The target is an Lrp/AsnC family transcriptional regulator from Nitrososphaerota.

Target sequence: MPTAYVLINCDISHKTEVIKELSQLPGIFEVAEVHGAYDILVKLNQGSVDELKETIKWHLKKIPEIKSTVTLIAIESTDPGLS

Starting binder: GLSKIRIVPTKDGTFLAFLEISKEFIEKLLESGKKFHIKLIIVDDNGDKFEVEIKNVDAEKDDDGIYWVEFDASVKDKNGKIMKYHAIDTLKPD

Folding the sequences together gives this model.
Amino acid sequence: MPTAYVLINCDISHKTEVIKELSQLPGIFEVAEVHGAYDILVKLNQGSVDELKETIKWHLKKIPEIKSTVTLIAIESTDPGLS
Amino acid sequence: GLSKIRIVPTKDGTFLAFLEISKEFIEKLLESGKKFHIKLIIVDDNGDKFEVEIKNVDAEKDDDGIYWVEFDASVKDKNGKIMKYHAIDTLKPD
């Protein structure tokens, strides 16, 4: 089951609202505040990579207080030649 | 081009490789229309080497002025374990 990891930078004054909206995303698995260059880490699990892409492009895009995101969708793959 | 790569280990022995792409690089991608294939070796704080391959880079600016960059990434750790990702980065201009 593919997983998406999203690092989010947002307007600090709206961080609580952003976290609330992120918690409603399809396949939401974890929402955590983090330190450093980003404010929030989100983890999503869905049945396909295409579903994850739709969630990122349609649902995450609609959250207006987000300044930037870096998303990695883990494509199902295992150890090369050693697994 | 690229600003930096951040490798974050998980507790299950997997690695996440976040690639931060600068606004300047996104603008160059939009101007050129070129497909990029990049191979890098990254060394973490412990001296462990990771081979990173980035390909199929595509960039656009949507109707709201938000920059979107998509690409395929492959990260090979010191043990030869490969994690593959599809990456989607967004940047709202100031």
């Amino acid at each position: 089951m593919p997983t998406a990891y999203v690092l989010i930078n947002c307007d600090i004054s709206h961080k609580t609202e952003v976290i609330k909206e992120l918690s409603q995303l399809p396949g939401i698995f974890e929402v955590a505040e983090v330190h450093g260059a980003y404010d929030i880490l989100v983890k999503l699990n869905q049945g396909s990579v295409d579903e994850l892409k739709e969630t990122i492009k349609w649902h995450l895009k609609k959250i207006p207080e987000i300044k930037s995101t870096v998303t990695l969708i883990a494509i199902e793959s295992t150890d090369p030649g050693l697994s | 081009g690229l600003s930096k790569i951040r490798i974050v280990p998980t507790k299950d022995g997997t690695f996440l490789a976040f690639l931060e792409i600068s606004k300047e690089f996104i603008e160059k991608l939009l101007e050129s229309g070129k497909k990029f294939h990049i191979k890098l070796i990254i060394v973490d704080d412990n001296g462990d080497k990771f081979e990173v391959e980035i390909k199929n880079v595509d960039a656009e600016k949507d109707d709201d002025g938000i920059y979107w960059v998509e690409f395929d990434a492959s990260v090979k750790d010191k043990n030869g374990k490969i994690m593959k990702y599809h990456a989607i980065d967004t940047l709202k201009p100031d």

All structures and binding effects here, however plausible, are computed predictions rather than measurements.

The first design puts alanine in place of the binder's Val8, tyrosine in place of Phe18 and phenylalanine in place of His86. Its engagement with the target likely fades sharply. In the starting design, Phe18 rests against the target's Tyr5, Leu7, Val70 and Leu72, while His86 meets target Lys53, Ile73 and Ile75. Val8 has no lasting contact. Tyrosine's hydroxyl may suit that greasy patch poorly, but the variant has no reliable modelled position to check.

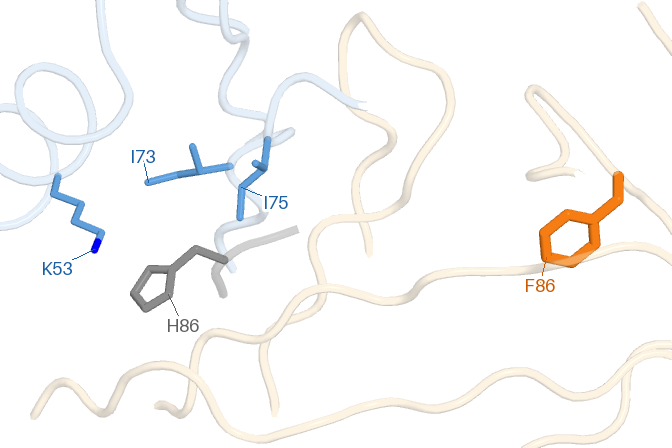
Phenylalanine replacing His86, overlaid on the earlier pose by target Lys53, Ile73 and Ile75, with the old side chain gray, the new orange and the target blue. Each close-up shows one of several predicted models, with close polar atoms joined by dashes; the discussion ignores those that don't recur across predictions.

With leucine in place of the binder's Tyr85 and phenylalanine in place of His86, the predicted grip loosens greatly. Tyr85 belongs to a strand that pairs with a target strand, and it covers the target's Leu72, Ile73 and Ala74. Leucine may cover them less well than a flat ring, though the new arrangement is too uncertain to tell.

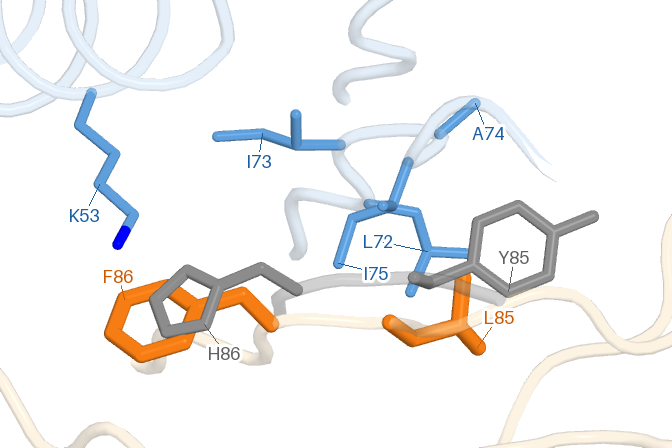
Leu85 and Phe86 overlaid on the earlier pose by target Lys53, Leu72, Ile73, Ala74 and Ile75.

Grafting leucine in place of Gly80 and aspartate in place of Ile88 onto the starting binder is predicted to weaken its hold severely. Gly80 only grazes target Pro80, but Ile88 leans on the target's helical Lys53 and Ile56 and hydrogen-bonds through its backbone to Thr71. Burying a charge there would probably be costly. No dependable complex emerges.

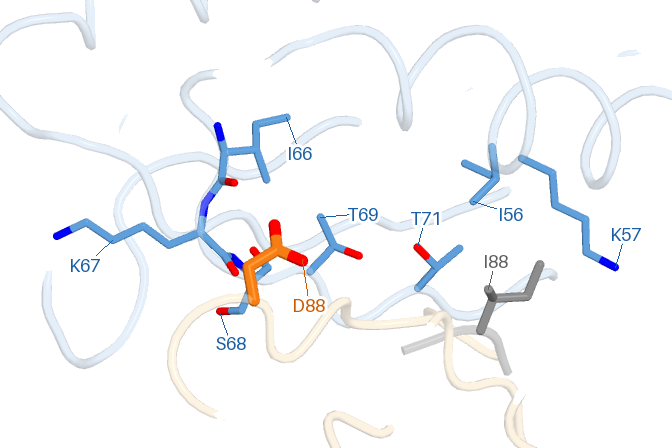
Aspartate replacing Ile88, overlaid on the earlier pose near target Ile56, Lys57 and Thr71.

Next come lysine in place of the binder's Arg6, arginine in place of Glu70 and histidine in place of Lys84. Engagement likely falls steeply, and the binder's placement becomes unclear. Glu70 forms a salt bridge with target Lys57, so reversing its charge could turn attraction into repulsion. Arg6 merely brushes target Ala37, and Lys84 bonds to target Ile75 through its backbone.

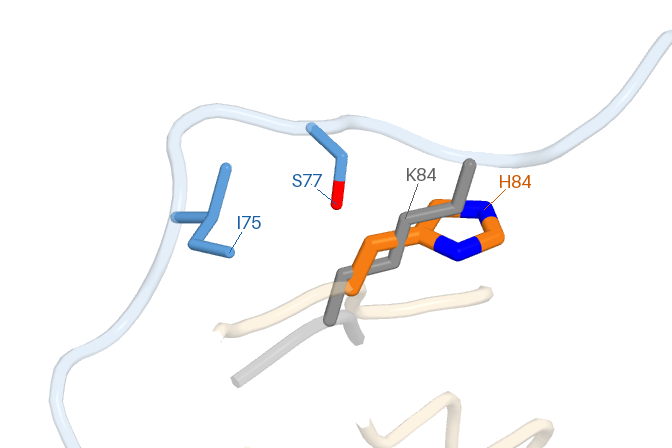
Histidine replacing Lys84, overlaid on the earlier pose by target Ile75 and Ser77.

A design with valine in place of the binder's Leu16 and phenylalanine in place of both Tyr85 and Leu91 has a looser predicted grip. Leu16 touches target Tyr5, which the shorter valine may struggle to reach. Position 85 keeps its ring but loses its hydroxyl, and Leu91 only skims target Lys67 and Ser68. The new contacts are unresolved, so the cause stays open.

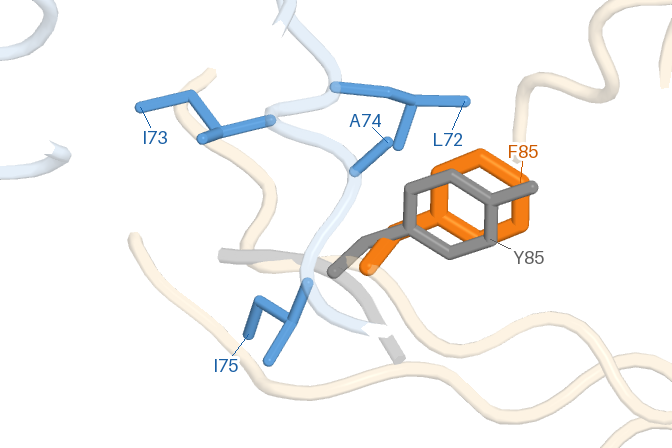
Phenylalanine replacing Tyr85, by target Leu72, Ile73, Ala74 and Ile75.

Introducing aspartate in place of the binder's Glu70, lysine in place of Tyr85 and glutamate in place of Asp89 is expected to loosen its hold greatly. The acidic replacements keep their charge but change their reach, near target Lys57 and Val70 respectively. Lysine trades a ring for a flexible, charged chain over a nonpolar surface. Any of these could explain why no clear binding mode remains.

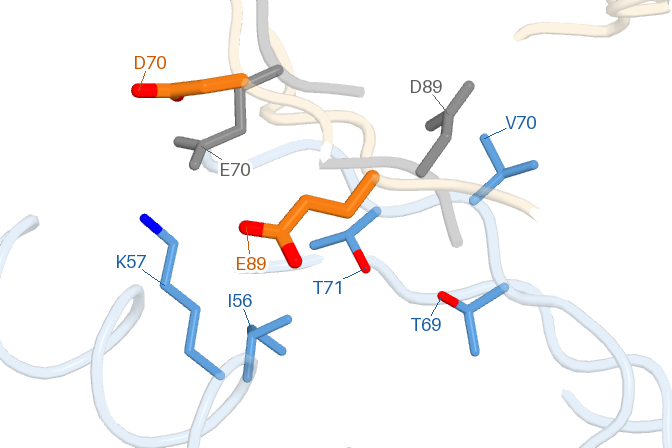
Glu89 and Asp70 overlaid on the earlier pose near target Lys57, Thr69, Val70 and Thr71.

With valine in place of the binder's Lys84, leucine in place of Thr90 and glutamate in place of Leu91, engagement likely fades badly. Thr90 hydrogen-bonds to target Thr69 through both backbone and side chain. Leucine has no hydroxyl to offer, a plausible cause, although the other replacements may contribute and the variant cannot be placed reliably.

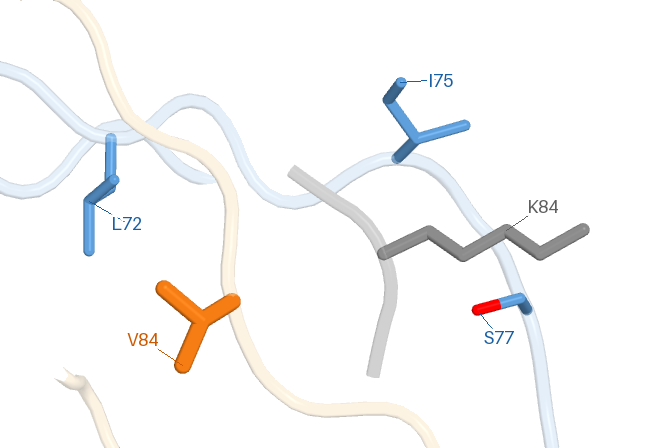
Valine replacing Lys84, overlaid on the earlier pose by target Leu72, Ile75 and Ser77.

The following design has glutamine in place of the binder's Ala17, tyrosine in place of Phe18 and glutamate in place of Ile88. Its predicted grip slackens greatly, leaving its position in doubt. Ala17 hardly reaches target Leu72. The other replacements again bring polar groups to nonpolar contacts, around target Leu7 and Ile56, which probably disfavors burial.

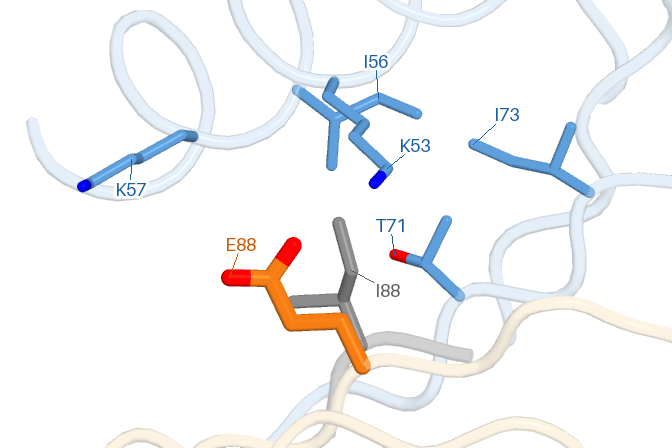
Glutamate replacing Ile88, near target Lys53, Ile56, Lys57, Thr71 and Ile73.

Grafting on alanine in place of the binder's Ile38 and leucine in place of both Tyr85 and His86 is predicted to weaken binding sharply. Neighboring rings that meet the target around Ile73 disappear together, perhaps taking their fit with them. Ile38 has no persistent target contact, so shrinking it would presumably act through the binder's fold. The resulting complex is uncertain.

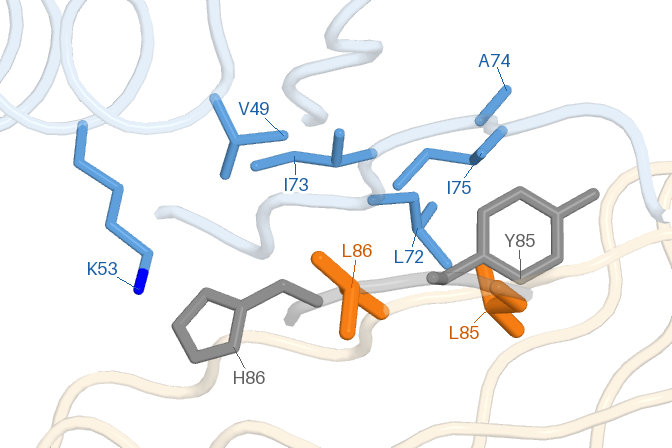
Leu85 and Leu86 near target Lys53, Leu72, Ile73, Ala74 and Ile75.

With asparagine in place of the binder's Leu16 and valine in place of Ile82, engagement likely fades. Leu16 lies against target Tyr5 and Ile82 against target Pro80. Both replacements remove nonpolar surface, which may thin these contacts, though the model settles on no trustworthy arrangement.

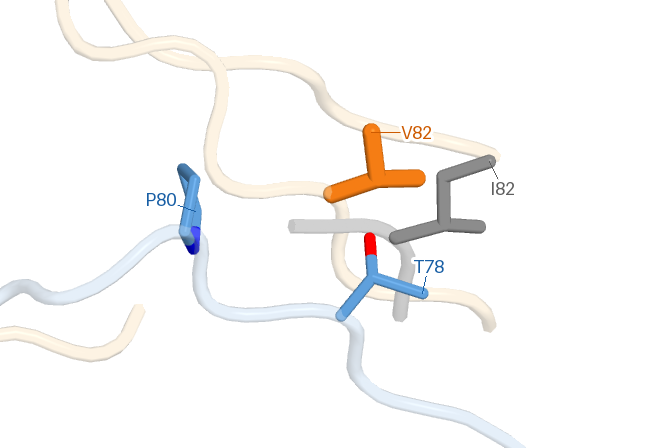
Valine replacing Ile82, by target Thr78 and Pro80.

Given histidine in place of the binder's Phe18, glycine in place of Asn79 and valine in place of Ile88, the predicted grip loosens. Histidine is smaller and more polar than the ring covering target Leu7 and Val70, and valine may fall short of target Ile56. Asn79 just grazes target Leu82. With the binder's position unclear, these remain inferences.

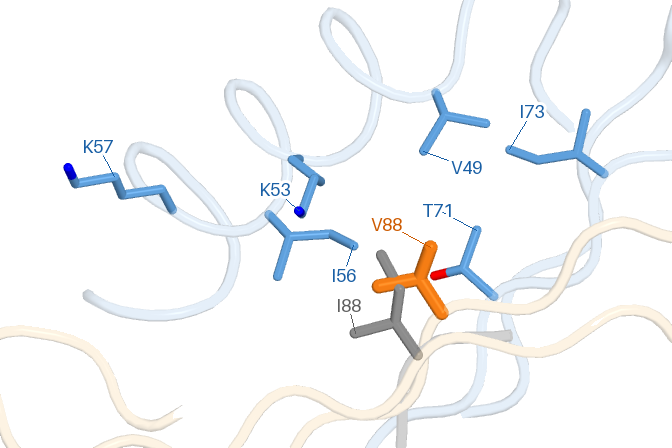
Valine replacing Ile88, near target Lys53, Ile56, Thr71 and Ile73.

Putting glutamate in place of both His86 and Leu91 in the binder is expected to weaken its hold greatly, and no credible complex results. Although position 86 adjoins target Lys53, it also touches target Ile73 and Ile75. A nearby positive charge may not repay the cost of pulling a carboxylate out of water.

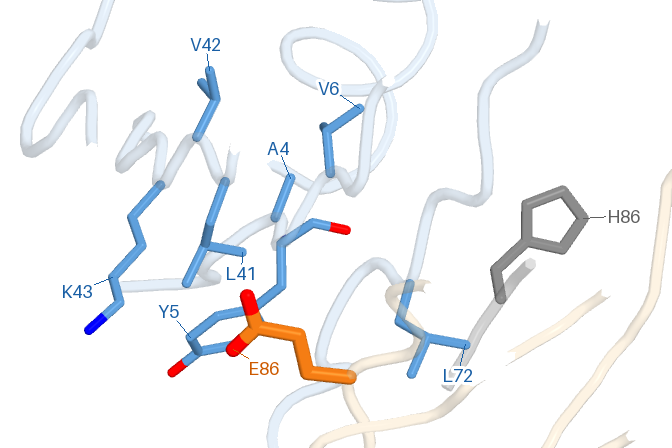
Glutamate replacing His86, overlaid on the earlier pose, with target Tyr5, Leu41, Lys43 and Leu72.

With methionine in place of the binder's Asn79 and leucine in place of Lys84, engagement likely remains steady. Position 79 gives up its faint touch on target Leu82, while Leu84 keeps the backbone hydrogen bond to target Ile75. A backbone bond can survive a change of side chain, which probably explains the tolerance. The starting binder remains the best design so far.

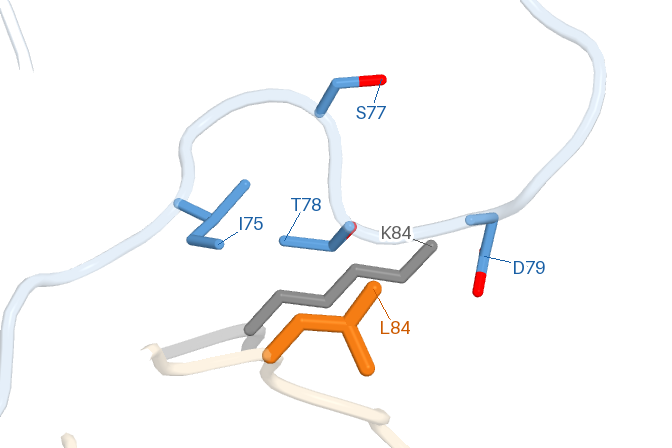
Leucine replacing Lys84, by target Ile75, Ser77, Thr78 and Asp79.

Another design has valine in place of the binder's Ala17, tyrosine in place of Phe71 and asparagine in place of Asp89. Its predicted grip tightens greatly. Val17, like alanine, just brushes target Leu72, Tyr71 gains a light touch on target Val70, and Asn89 lies against that valine as aspartate did. Removing a charge beside a nonpolar residue may help, but no replacement is tested alone.

The binder also shifts. Its Asp12 gains a salt bridge to target Lys43, its Ile66 meets target Leu60, and its Phe18 trades target Tyr5 for Tyr38. Binder Glu20 loses its hydrogen bond to that Tyr38, and binder Asp62 its salt bridge to target Lys61. All three replacements are carried forward.

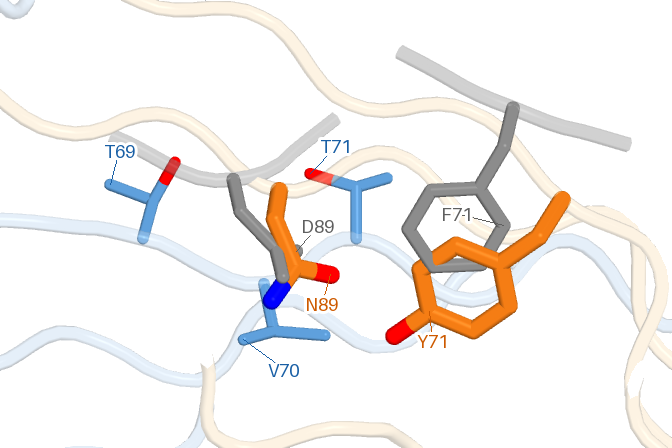
Asn89 and Tyr71 replacing aspartate and phenylalanine, by target Thr69, Val70 and Thr71.

Grafting tryptophan in place of Asp64 and valine in place of Asn89 onto the best design so far loosens its predicted grip greatly. The binder's loop residue Asp64 forms salt bridges with target Lys57 and Lys61, which tryptophan cannot do. Neither new residue keeps a lasting contact, and the binder moves, losing its newly gained contacts with target Tyr38, Lys43 and Leu60. Making position 89 greasier does not, in this pairing, preserve its contact with target Val70.

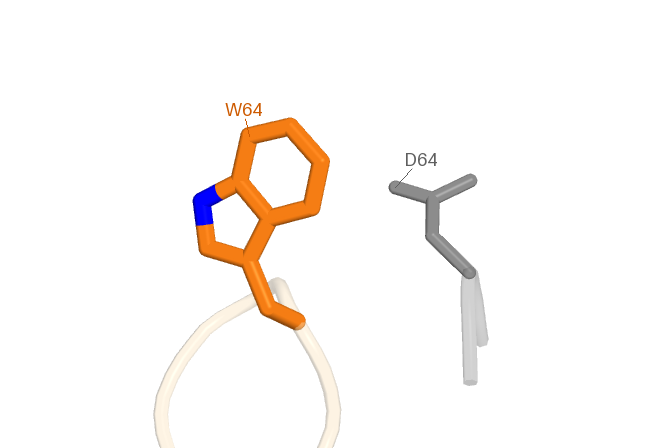
Tryptophan replacing Asp64, with the old binder overlaid on the new pose and no target residue near enough to draw.

With aspartate in place of the binder's Lys81 and valine in place of Lys92, engagement likely holds level. Position 81 stays clear of the target. Lys92 hydrogen-bonds to the backbone of target Leu60, Ile63, Pro64 and Ile66. Valine loses those bonds but keeps the backbone pairing with target Lys67 and rests against it, suggesting that the lysine side chain is dispensable. Neither replacement is kept.

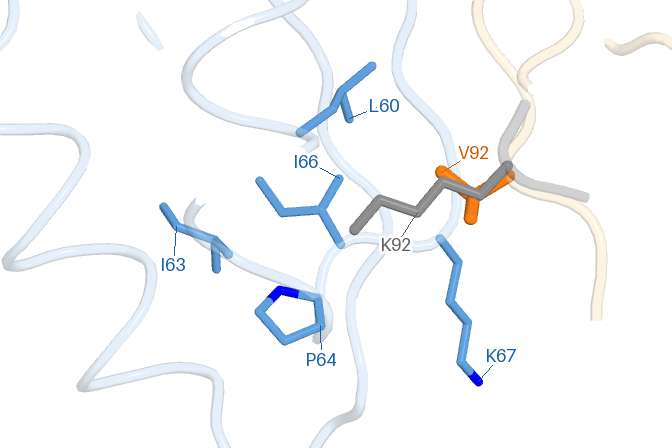
Valine replacing Lys92, by target Leu60, Ile63, Pro64, Ile66 and Lys67.

Now alanine goes in place of the binder's Val8 and phenylalanine in place of His86. The predicted grip tightens. His86 here touches target Val49 and Ile73, whereas Phe86 spans target Lys53, Ile73 and Ile75, retaining the backbone bond to Ile73. A nonpolar ring plausibly suits the isoleucines and the lysine's hydrocarbon stem, although Ala8, away from the target, may also contribute. Binder Asp62 regains target Lys61, while binder Asp12, Ile66 and Trp68 lose target Lys43, Leu60 and Lys53, respectively.

Both replacements are carried forward. Both also appear in the first design, so its loss may reflect Tyr18 or the different surrounding sequence.

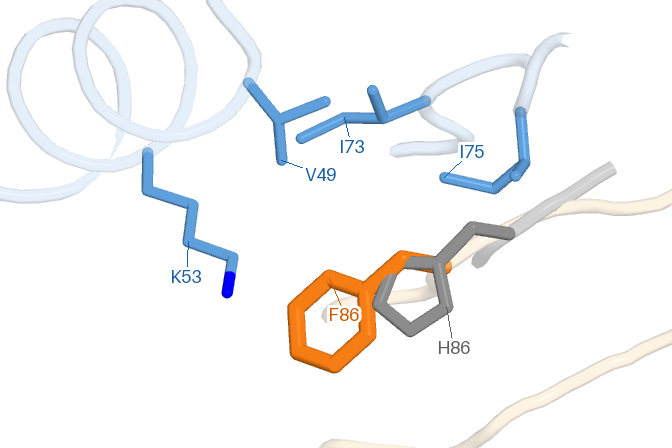
Phenylalanine replacing His86, by target Val49, Lys53, Ile73 and Ile75.

Introducing asparagine in place of the binder's Leu16 and tryptophan in place of Tyr85 is predicted to loosen its grip greatly. Leu16 touches target Tyr5 and Leu72, and asparagine holds neither. Trp85 keeps target Ile73 and Ala74 but also lets go of Leu72. Uncovering that leucine probably outweighs a new hydrogen bond from binder Lys92 to the backbone of target Pro64.

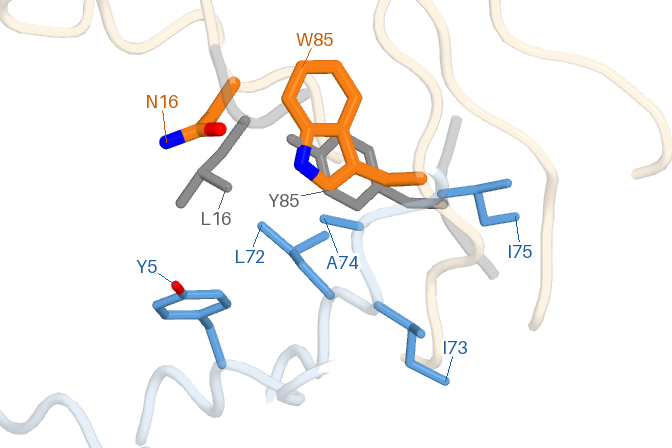
Trp85 and Asn16 near target Tyr5, Leu72, Ile73, Ala74 and Ile75.

The best design overall carries Ala8, Val17, Tyr71, Phe86 and Asn89. It has a confidently modelled interface and is predicted to bind far better than the start.

Final binder: GLSKIRIAPTKDGTFLVFLEISKEFIEKLLESGKKFHIKLIIVDDNGDKFEVEIKNVDAEKDDDGIYWVEYDASVKDKNGKIMKYFAINTLKPD

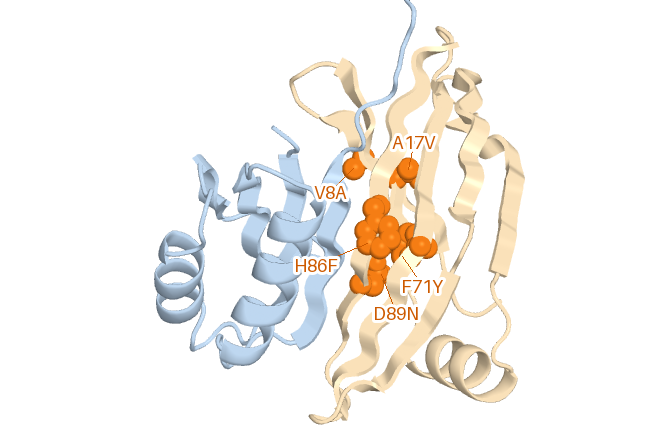
The final complex, with the target pale blue, the binder pale orange and the side chains that differ from the start as orange spheres.

For this target, the predictions favor a binder strand that pairs with the target's backbone from Lys67 to Ile75, through binder positions 84, 86, 88, 90 and 92. The ends, 84 and 92, tolerate leucine and valine respectively. Between them, the favored side chains are tyrosine at 85, phenylalanine at 86, isoleucine at 88, neutral asparagine at 89 against target Val70, and threonine at 90 to bond with target Thr69. From a neighboring strand, binder Leu16 and Phe18 cover the target's Tyr5, Leu7, Tyr38, Val70 and Leu72. The target's helical Lys57 and Lys61 suit nearby acidic residues, such as binder Asp62, with binder Trp68 lying against Lys57.

The predictions disfavor smaller or more polar residues at binder positions 16 and 18, acids at 86 or 88, any tested substitute for Tyr85, and removing acids that face the target's lysines. Since every design changes several residues, these preferences are inferred from combinations.